# An antibody Fv against a Cro-like protein

An arginine on a helix of the target, a Cro-like protein, drew attention from both chains of the starting antibody. Acidic side chains of the heavy chain formed salt bridges with it, and a light-chain tyrosine lay against it. Around it stretched a surface rich in charges of both signs.

Target sequence: MTFNVNRLKAERIAANMTQEEVAERLGKKRTWYAKKESGITNVGVDDLAAIASVLNVTDVSIFFTKNVPETQHLYKKE

Starting design: VH: QITLKESGPTLVKPTQTLTLTCSFSGFSSSSSSGTLGWIRQPPGKALEWLALIDWDDDKYHTTSLKTRLTISKDTSKNQVVLTMTNMDPVDTATYYCARMKESIVTDTDFIDIWGQGTTVTVSS VL: ELVLTQPPSVSAAPGQKVTISCSGSSSIIERLGISWYQQLPGTAPKLLIYDNNKRPSGIPDRFSGSKSGTSATLGITGLQTGDEADYYCGTQTPDYKTFVFGGGTELTVL

In silico complex, binder last:
């Protein structure tokens, strides 16, 4: 089971929220949240619970896949 | 109903410090949609982004002018202030206040509202 | 450093179509939203296009935008003399901390 950052982005867009709005509700900087959503930094368990609450997602299992998509890491430079 | 208006001196001597104020209404600078910035345009030249201040008071400045620029805000007065030190004749420009907005889809900022601009001449 | 390059000028006759290009210096442009701004003579710029191809309320559909690879294009159909202006593309830098404009394109309607 691996965390799917593309699903994280999809749920934020479906909630009609900017990265800055999510970060604001979490008491975090926009850049902190952007790094989570791009996969540069890991989403810890407490972070996931807080993000899921902000996005009104009750079933956090939707963010996990059985396989790691090979394209998840393409073209990242940080 | 959203307005931005720049104010400040129209003439500044070389080496002096320029202080410009942007007065705004119709939104809160303490909400996530309250990011404000400054852009300038020398006569007959291109637009140049200078600085921004976001809702939680984080500040960003163009690299080439970072040591000369200070941006701040007063949310109780609905004002954002730009200070630029050591003015030179090449800094003669029209200075614009602007509101920046984040796209939900591309996560890229764009400028949705511009002030009318204020022209500043730097001359002895 | 991200650079956006525009032709210095374009021209076309009234009623015709014109396109204005905006070429990015980096492949990161493919993932960024490009915006376009119109500056009529003696006035402040105004937003024409955001997110590559979206028009804000009040912008007529004869203004259009597109992006392919690292190049964005503003299209204007049914040219009017009132369209004579400078046009700028812009985007946020990849670090999310700054904004960049193209050099601007002067449109002349002849």
């Amino acid at each position: 089971m691996t965390f799917n950052v593309n699903r994280l982005k999809a749920e934020r867009i479906a909630a009609n929220m900017t990265q800055e709005e999510v970060a604001e509700r979490l008491g975090k900087k926009r850049t902190w949240y952007a790094k989570k959503e791009s996969g540069i930094t890991n989403v810890g368990v407490d972070d996931l619970a807080a993000i899921a609450s902000v996005l009104n997602v009750t079933d956090v299992s939707i963010f996990f896949t059985k396989n790691v998509p090979e394209t998840q890491h393409l073209y990242k430079k940080e | 109903q959203i307005t931005l208006k720049e104010s400040g001196p129209t003439l500044v001597k070389p080496t002096q410090t320029l202080t410009l104020t942007c007065s705004f209404s119709g939104f809160s600078s303490s909400s996530s949609s309250g990011t404000l910035g400054w852009i300038r345009q020398p006569p007959g030249k291109a637009l140049e982004w200078l600085a921004l201040i976001d809702w939680d008071d984080d500040k960003y400045h163009t690299t080439s002018l970072k040591t000369r620029l200070t941006i701040s805000k007063d949310t109780s007065k609905n004002q954002v202030v730009l200070t630029m030190t050591n003015m030179d004749p090449v800094d003669t420009a029209t200075y614009y206040c602007a509101r920046m907005k984040e796209s939900i889809v591309t996560d890229t900022d764009f400028i949705d509202i511009w002030g009318q601009g204020t022209t500043v001449t730097v001359s002895s | 450093e991200l650079v956006l390059t525009q032709p210095p000028s374009v021209s076309a006759a009234p009623g015709q179509k014109v396109t204005i290009s905006c070429s990015g210096s980096s492949s990161i442009i493919e993932r960024l939203g490009i915006s376009w701004y119109q500056q009529l003579p003696g006035t402040a710029p105004k937003l024409l296009i955001y997110d590559n191809n979206k028009r804000p309320s009040g912008i007529p559909d004869r203004f259009s935008g597109s992006k392919s690879g690292t190049s964005a294009t503003l299209g204007i159909t049914g040219l009017q003399t009132g369209d004579e202006a400078d046009y700028y593309c812009g985007t946020q830098t990849p670090d999310y901390k700054t904004f960049v404009f193209g050099g601007g394109t002067e449109l002349t309607v002849l």

The structures and binding effects described here came from computation, and none was an experimental observation. Residues are numbered sequentially along each chain; those marked heavy or light belong to the binder, and all others to the target. Each round tested one edit on the best design so far, called the parent sequence.

## Round 1: light R31W

Tryptophan replaced light Arg31, a CDR-L1 residue with no lasting hold on the target. Following this edit, the target was predicted to be bound about as well as by the parent sequence, which was kept. The tryptophan found no steady partner either, so exchanging a charge for a ring apparently mattered little.

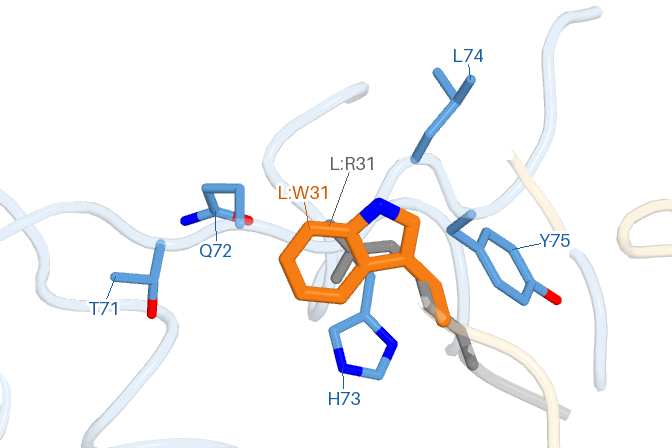
Light R31W with target residues Thr71 to Tyr75, showing the old side chain in gray, the new one in orange and the target's residues in blue. Only one of the repeated predictions is pictured each time, with dashes for its possible hydrogen bonds; a bond that most other predictions lack is treated as absent in the text.

## Round 2: light Q92W

Light Gln92 in CDR-L3, which only grazed Arg30, became tryptophan. The binder bearing this edit was modelled to engage the target about as tightly as the parent sequence, and was set aside. Despite its size, the ring made no consistent contact.

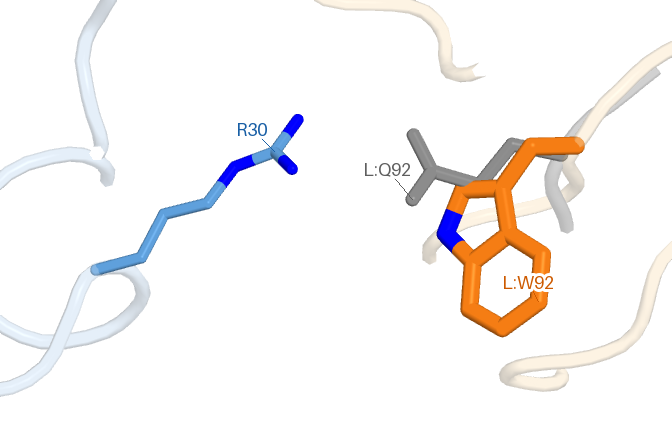
Light Q92W with target Arg30.

## Round 3: light Y96F

Light Tyr96 in CDR-L3 rested against Arg30 and Ala34, and the edit to phenylalanine removed its hydroxyl. In predicted binding, the variant outperformed the parent sequence and took its place.

The ring kept both contacts and also met Thr31, while heavy Asp107 gained a hydrogen bond to Gln19. The hydroxyl had formed no hydrogen bond to the target, and removing it may have let the ring settle against the helix without the cost of stripping water from a polar group.

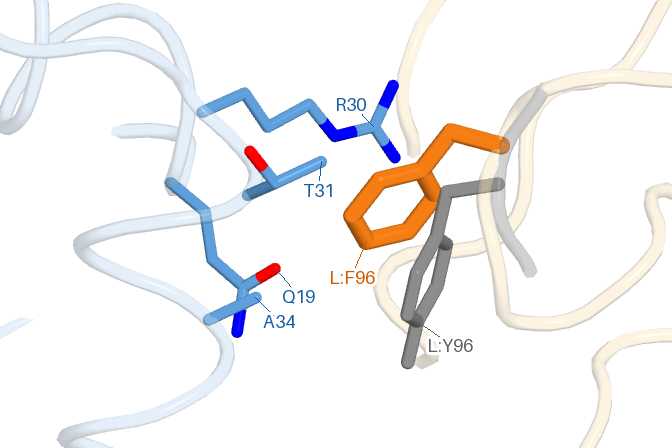
Light Y96F with target Gln19, Arg30, Thr31 and Ala34.

## Round 4: heavy W55Y

Tyrosine replaced heavy Trp55 in CDR-H2, which lay against Glu20 and Glu24 and hydrogen-bonded to Glu20. Versus the parent sequence, the variant was expected to be a roughly equal binder, so tryptophan stayed.

Tyrosine still covered both glutamates but hydrogen-bonded to the backbone of Lys28 instead. Elsewhere, heavy Asp56 came to rest against Lys29, and heavy Asp107 lost its bond to Gln19. These gains and losses plausibly cancelled.

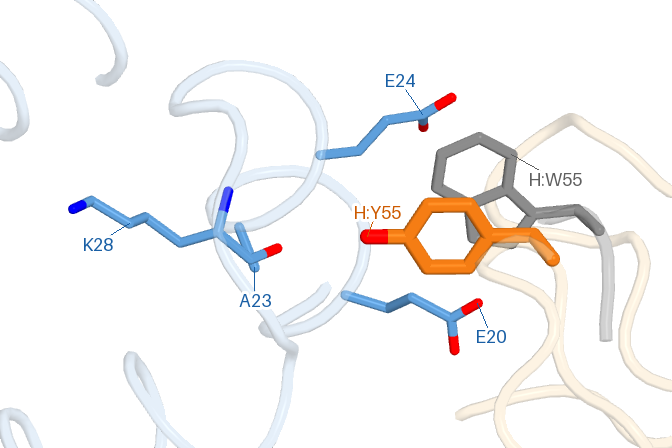
Heavy W55Y with target Glu20, Ala23, Glu24 and Lys28.

## Round 5: light R31K

Light Arg31, still without a regular target partner, became lysine. The edit seemed to leave predicted affinity about where it was, and was not adopted. Lysine preserved the positive charge and likewise formed no stable contact.

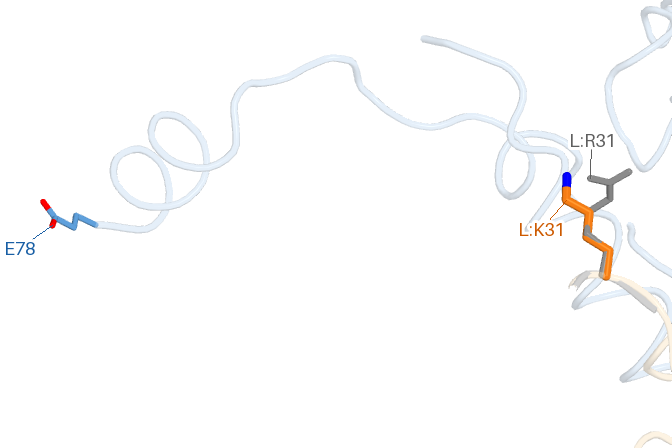
Light R31K with target Glu78.

## Round 6: heavy T108I

Heavy Thr108 in CDR-H3, which brushed Arg30, was changed to isoleucine, also branched but nonpolar. Assessed for binding, the variant was computed to hold the target about as strongly as the parent sequence, which remained in place. Isoleucine touched Arg30 just as lightly, suggesting little surface to bury there. The bond from heavy Asp107 to Gln19 disappeared without evident cost.

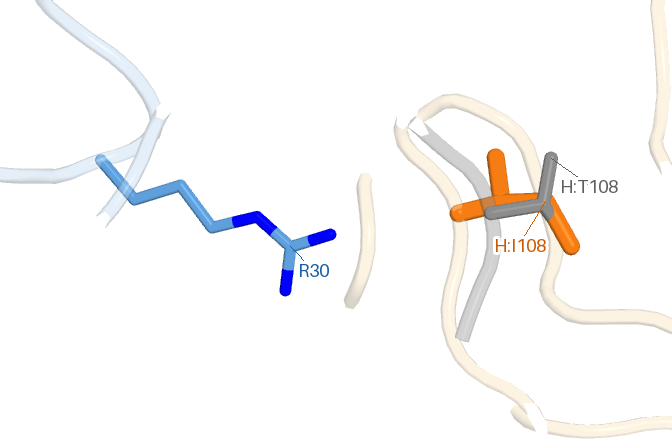
Heavy T108I with target Arg30.

## Round 7: heavy E102R

Arginine reversed the charge of heavy Glu102 in CDR-H3. The glutamate had nestled against Thr18, Gln19 and Arg30, hydrogen-bonded to the backbone of Gln19 and Glu20, and formed a salt bridge with Arg30, although it sat near the like charge of Glu20. Following this edit, the target was predicted to be bound far worse than by the parent sequence, and glutamate was retained.

The variant could not be placed reliably on the target. A carboxylate can accept hydrogen bonds from backbone amides at the start of a helix; arginine cannot, and would probably also repel Arg30.

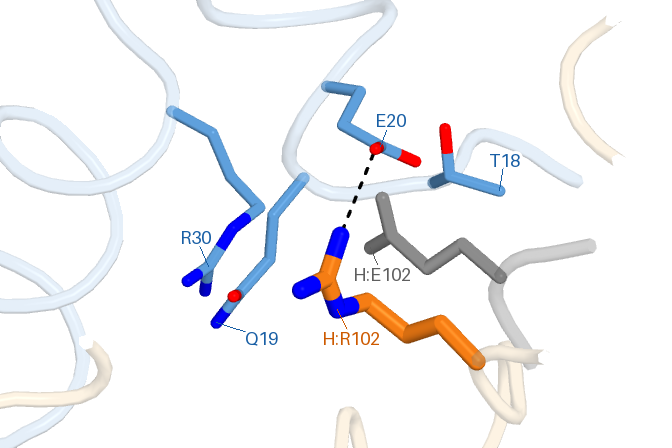
Heavy E102R with target Thr18, Gln19, Glu20 and Arg30.

## Round 8: light R31N

Small, neutral asparagine replaced light Arg31, which had no persistent contact. The binder bearing it was predicted to engage the target about as tightly as the parent sequence, and was not carried forward. Asparagine also stayed unengaged. Its similar showing to tryptophan and lysine suggested that this position lay outside the working interface.

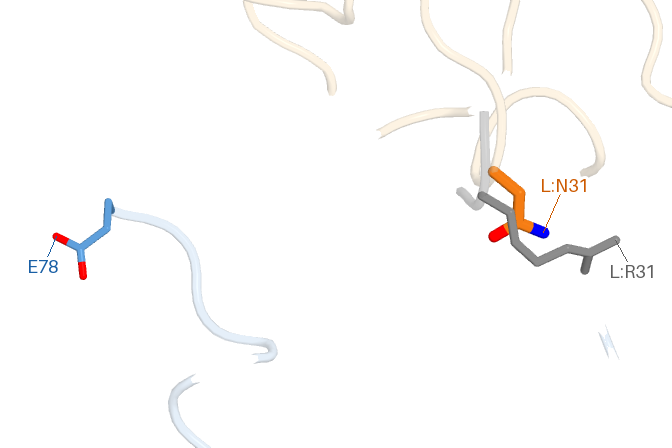
Light R31N with target Glu78.

## Round 9: heavy D107Y

Heavy Asp107 in CDR-H3 became tyrosine. The aspartate had formed salt bridges with Lys9 and Arg12, touched and hydrogen-bonded to Gln19, and bonded through its backbone to Arg30, all while lying near the negative Glu37. In predicted binding, the variant fell far below the parent sequence and was discarded.

No dependable bound arrangement emerged. The salt bridges were necessarily forfeited, and the large ring may have been too bulky for a position with such close neighbours.

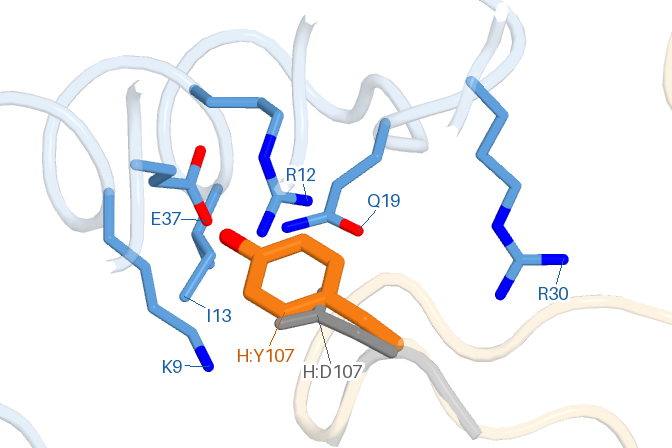
Heavy D107Y laid onto the parent sequence's pose, with target Lys9, Arg12, Ile13, Gln19, Arg30 and Glu37.

## Round 10: heavy D107H

Histidine next replaced heavy Asp107, the partner of Lys9, Arg12 and Gln19. Versus the parent sequence, this variant was expected to be much the weaker binder, and it was dropped. Its position on the target was again uncertain. Though smaller than tyrosine, histidine also carries a rigid ring and could have crowded the same space.

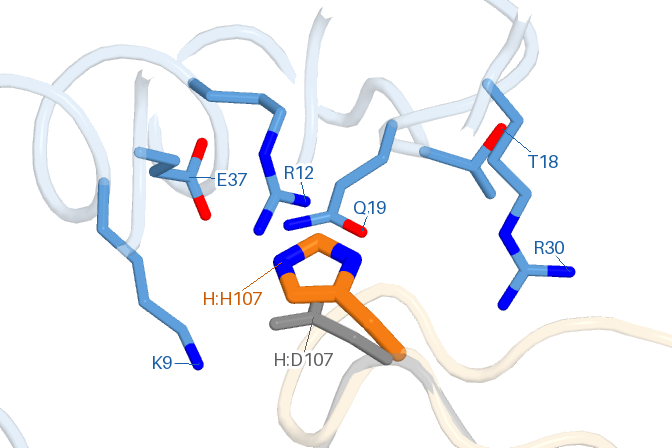
Heavy D107H laid onto the parent sequence's pose, with target Lys9, Arg12, Thr18, Gln19, Arg30 and Glu37.

## Round 11: heavy D56R

Heavy Asp56 in CDR-H2, which formed a salt bridge with Lys29, became arginine. The reversal appeared to leave predicted affinity higher, and the variant became the parent sequence.

Arginine gave up Lys29 for a salt bridge with Glu20 and a hydrogen bond to the backbone of Lys28. The close approach of like charges between heavy Glu102 and Glu20 also vanished. The long cationic side chain probably helped by pairing with a target acid that had faced an acidic part of the binder.

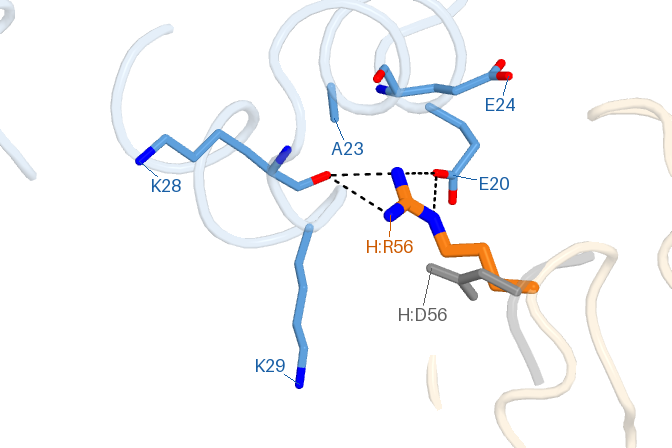
Heavy D56R with target Glu20, Ala23, Glu24, Lys28 and Lys29.

## Round 12: heavy I104E

Glutamate replaced heavy Ile104 in CDR-H3, whose side chain sat among Ile13, Asn16, Met17 and Thr18 while its backbone hydrogen-bonded to Arg12. When binding was modelled, the variant held the target far less strongly than the parent sequence, so isoleucine remained. No convincing complex was obtained. A likely cause was the cost of pushing a charge into a partly nonpolar patch.

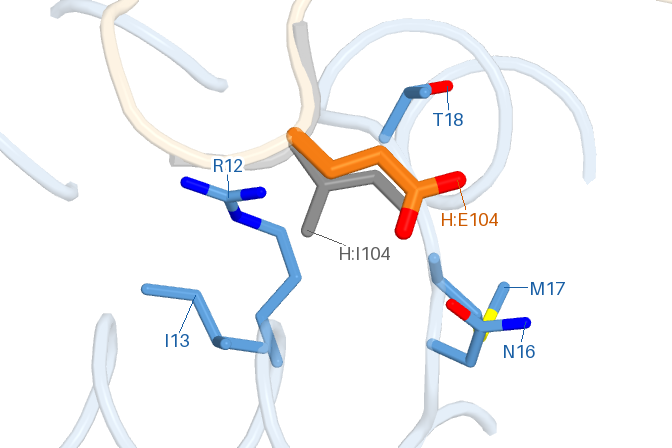
Heavy I104E laid onto the parent sequence's pose, with target Arg12, Ile13, Asn16, Met17 and Thr18.

## Round 13: heavy D107S

Heavy Asp107, still paired with Lys9 and Arg12 and close to Glu37, became serine. Following this edit, the target was predicted to be bound better than by the parent sequence, and serine was carried forward.

Both salt bridges were gone, as was the hydrogen bond to Gln19. Serine hydrogen-bonded to Arg12, stayed against Gln19 and kept the backbone bond to Arg30, while heavy Val105 gained contact with Ile13. Relief of the repulsion from Glu37 and closer packing may have outweighed the losses. Since the charge was dispensable, tyrosine and histidine had more probably suffered from their bulk.

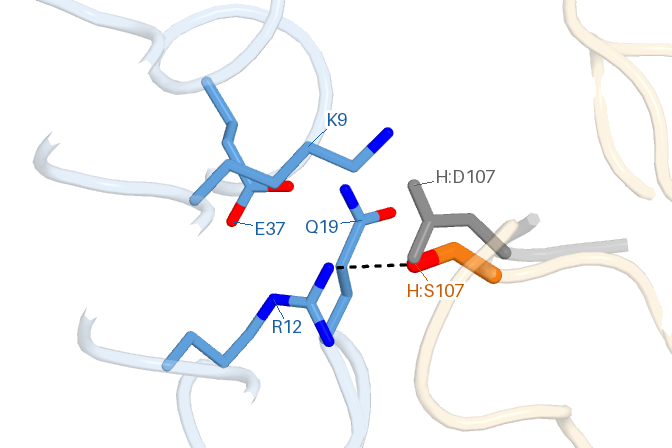
Heavy D107S with target Lys9, Arg12, Gln19 and Glu37.

## Round 14: light I28N

Light Ile28 in CDR-L1, which made no sustained target contact, became asparagine. The binder bearing this edit was computed to engage the target about as tightly as the parent sequence, which was kept. Asparagine was also out of reach, presumably making the change in polarity irrelevant to the interface.

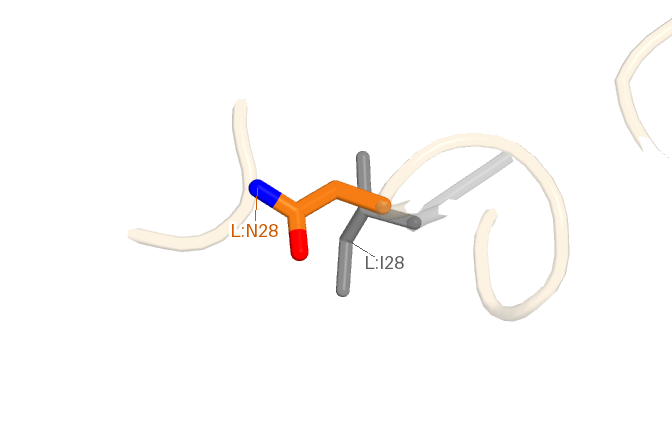
Light I28N, with no target residue near enough to be drawn.

## Round 15: heavy I104F

Phenylalanine replaced heavy Ile104 against Ile13, Asn16, Met17 and Thr18. In predicted binding, the variant underperformed the parent sequence by a wide margin and was rejected.

The ring touched the same residues and the backbone bond to Arg12 survived, so the contacts did not explain the loss. Taken with the glutamate result, it hinted that the patch required the shape of isoleucine as well as its nonpolar character.

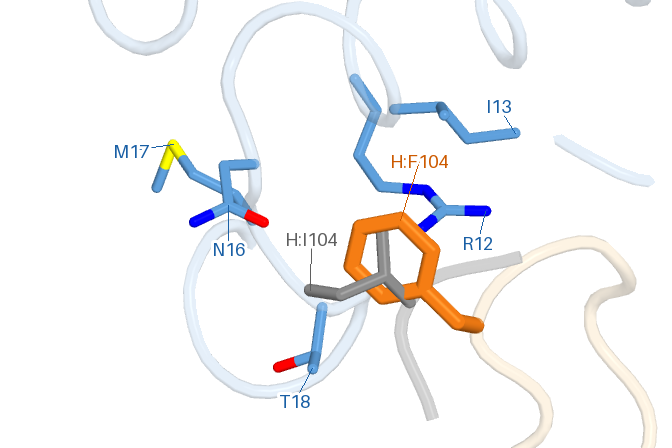
Heavy I104F with target Arg12, Ile13, Asn16, Met17 and Thr18.

## The design with light Y96F, heavy D56R and heavy D107S

The best design combined these three edits. It was predicted to bind far better than the starting design, with moderate confidence in the modelled interface.

Final design: VH: QITLKESGPTLVKPTQTLTLTCSFSGFSSSSSSGTLGWIRQPPGKALEWLALIDWRDDKYHTTSLKTRLTISKDTSKNQVVLTMTNMDPVDTATYYCARMKESIVTSTDFIDIWGQGTTVTVSS VL: ELVLTQPPSVSAAPGQKVTISCSGSSSIIERLGISWYQQLPGTAPKLLIYDNNKRPSGIPDRFSGSKSGTSATLGITGLQTGDEADYYCGTQTPDFKTFVFGGGTELTVL

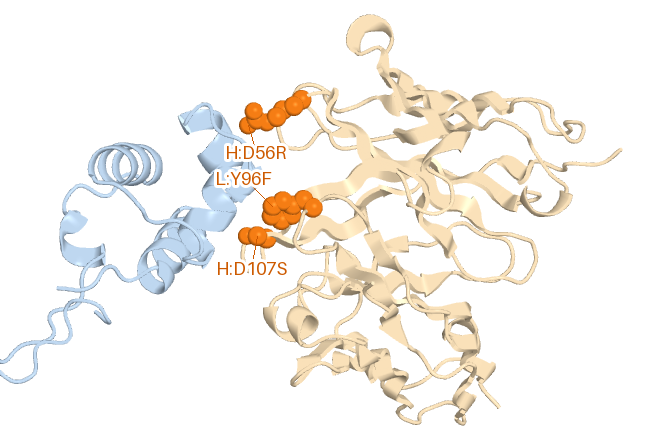
The whole final complex, with the target in pale blue, the binder in pale orange and the side chains from light Y96F, heavy D56R and heavy D107S as orange spheres.

## What the target wanted from a binder

The predictions favored an interface carried by CDR-H3: glutamate at heavy 102 to meet Arg30 and the backbone of Gln19 and Glu20, isoleucine at heavy 104 for the patch around Ile13 and Met17, and a small, neutral hydrogen-bonding residue, serine, at heavy 107. In the final model, Arg30 was further held by a salt bridge from heavy Asp109, a hydrogen bond from light Gln92 and a ring at light 96, where phenylalanine was preferred to tyrosine. Facing the acidic Glu20 and Glu24, the predictions accepted tryptophan or tyrosine at heavy 55 and favored arginine over aspartate at heavy 56.

They weighed heavily against charge reversal at heavy 102, an acid or an aromatic ring at heavy 104, and rings at heavy 107. The edits tried at light 28, 31 and 92 and heavy 108 offered no clear predicted gain. More broadly, the predictions favored judging each charge by all its neighbours, since even a residue making salt bridges could be profitably replaced.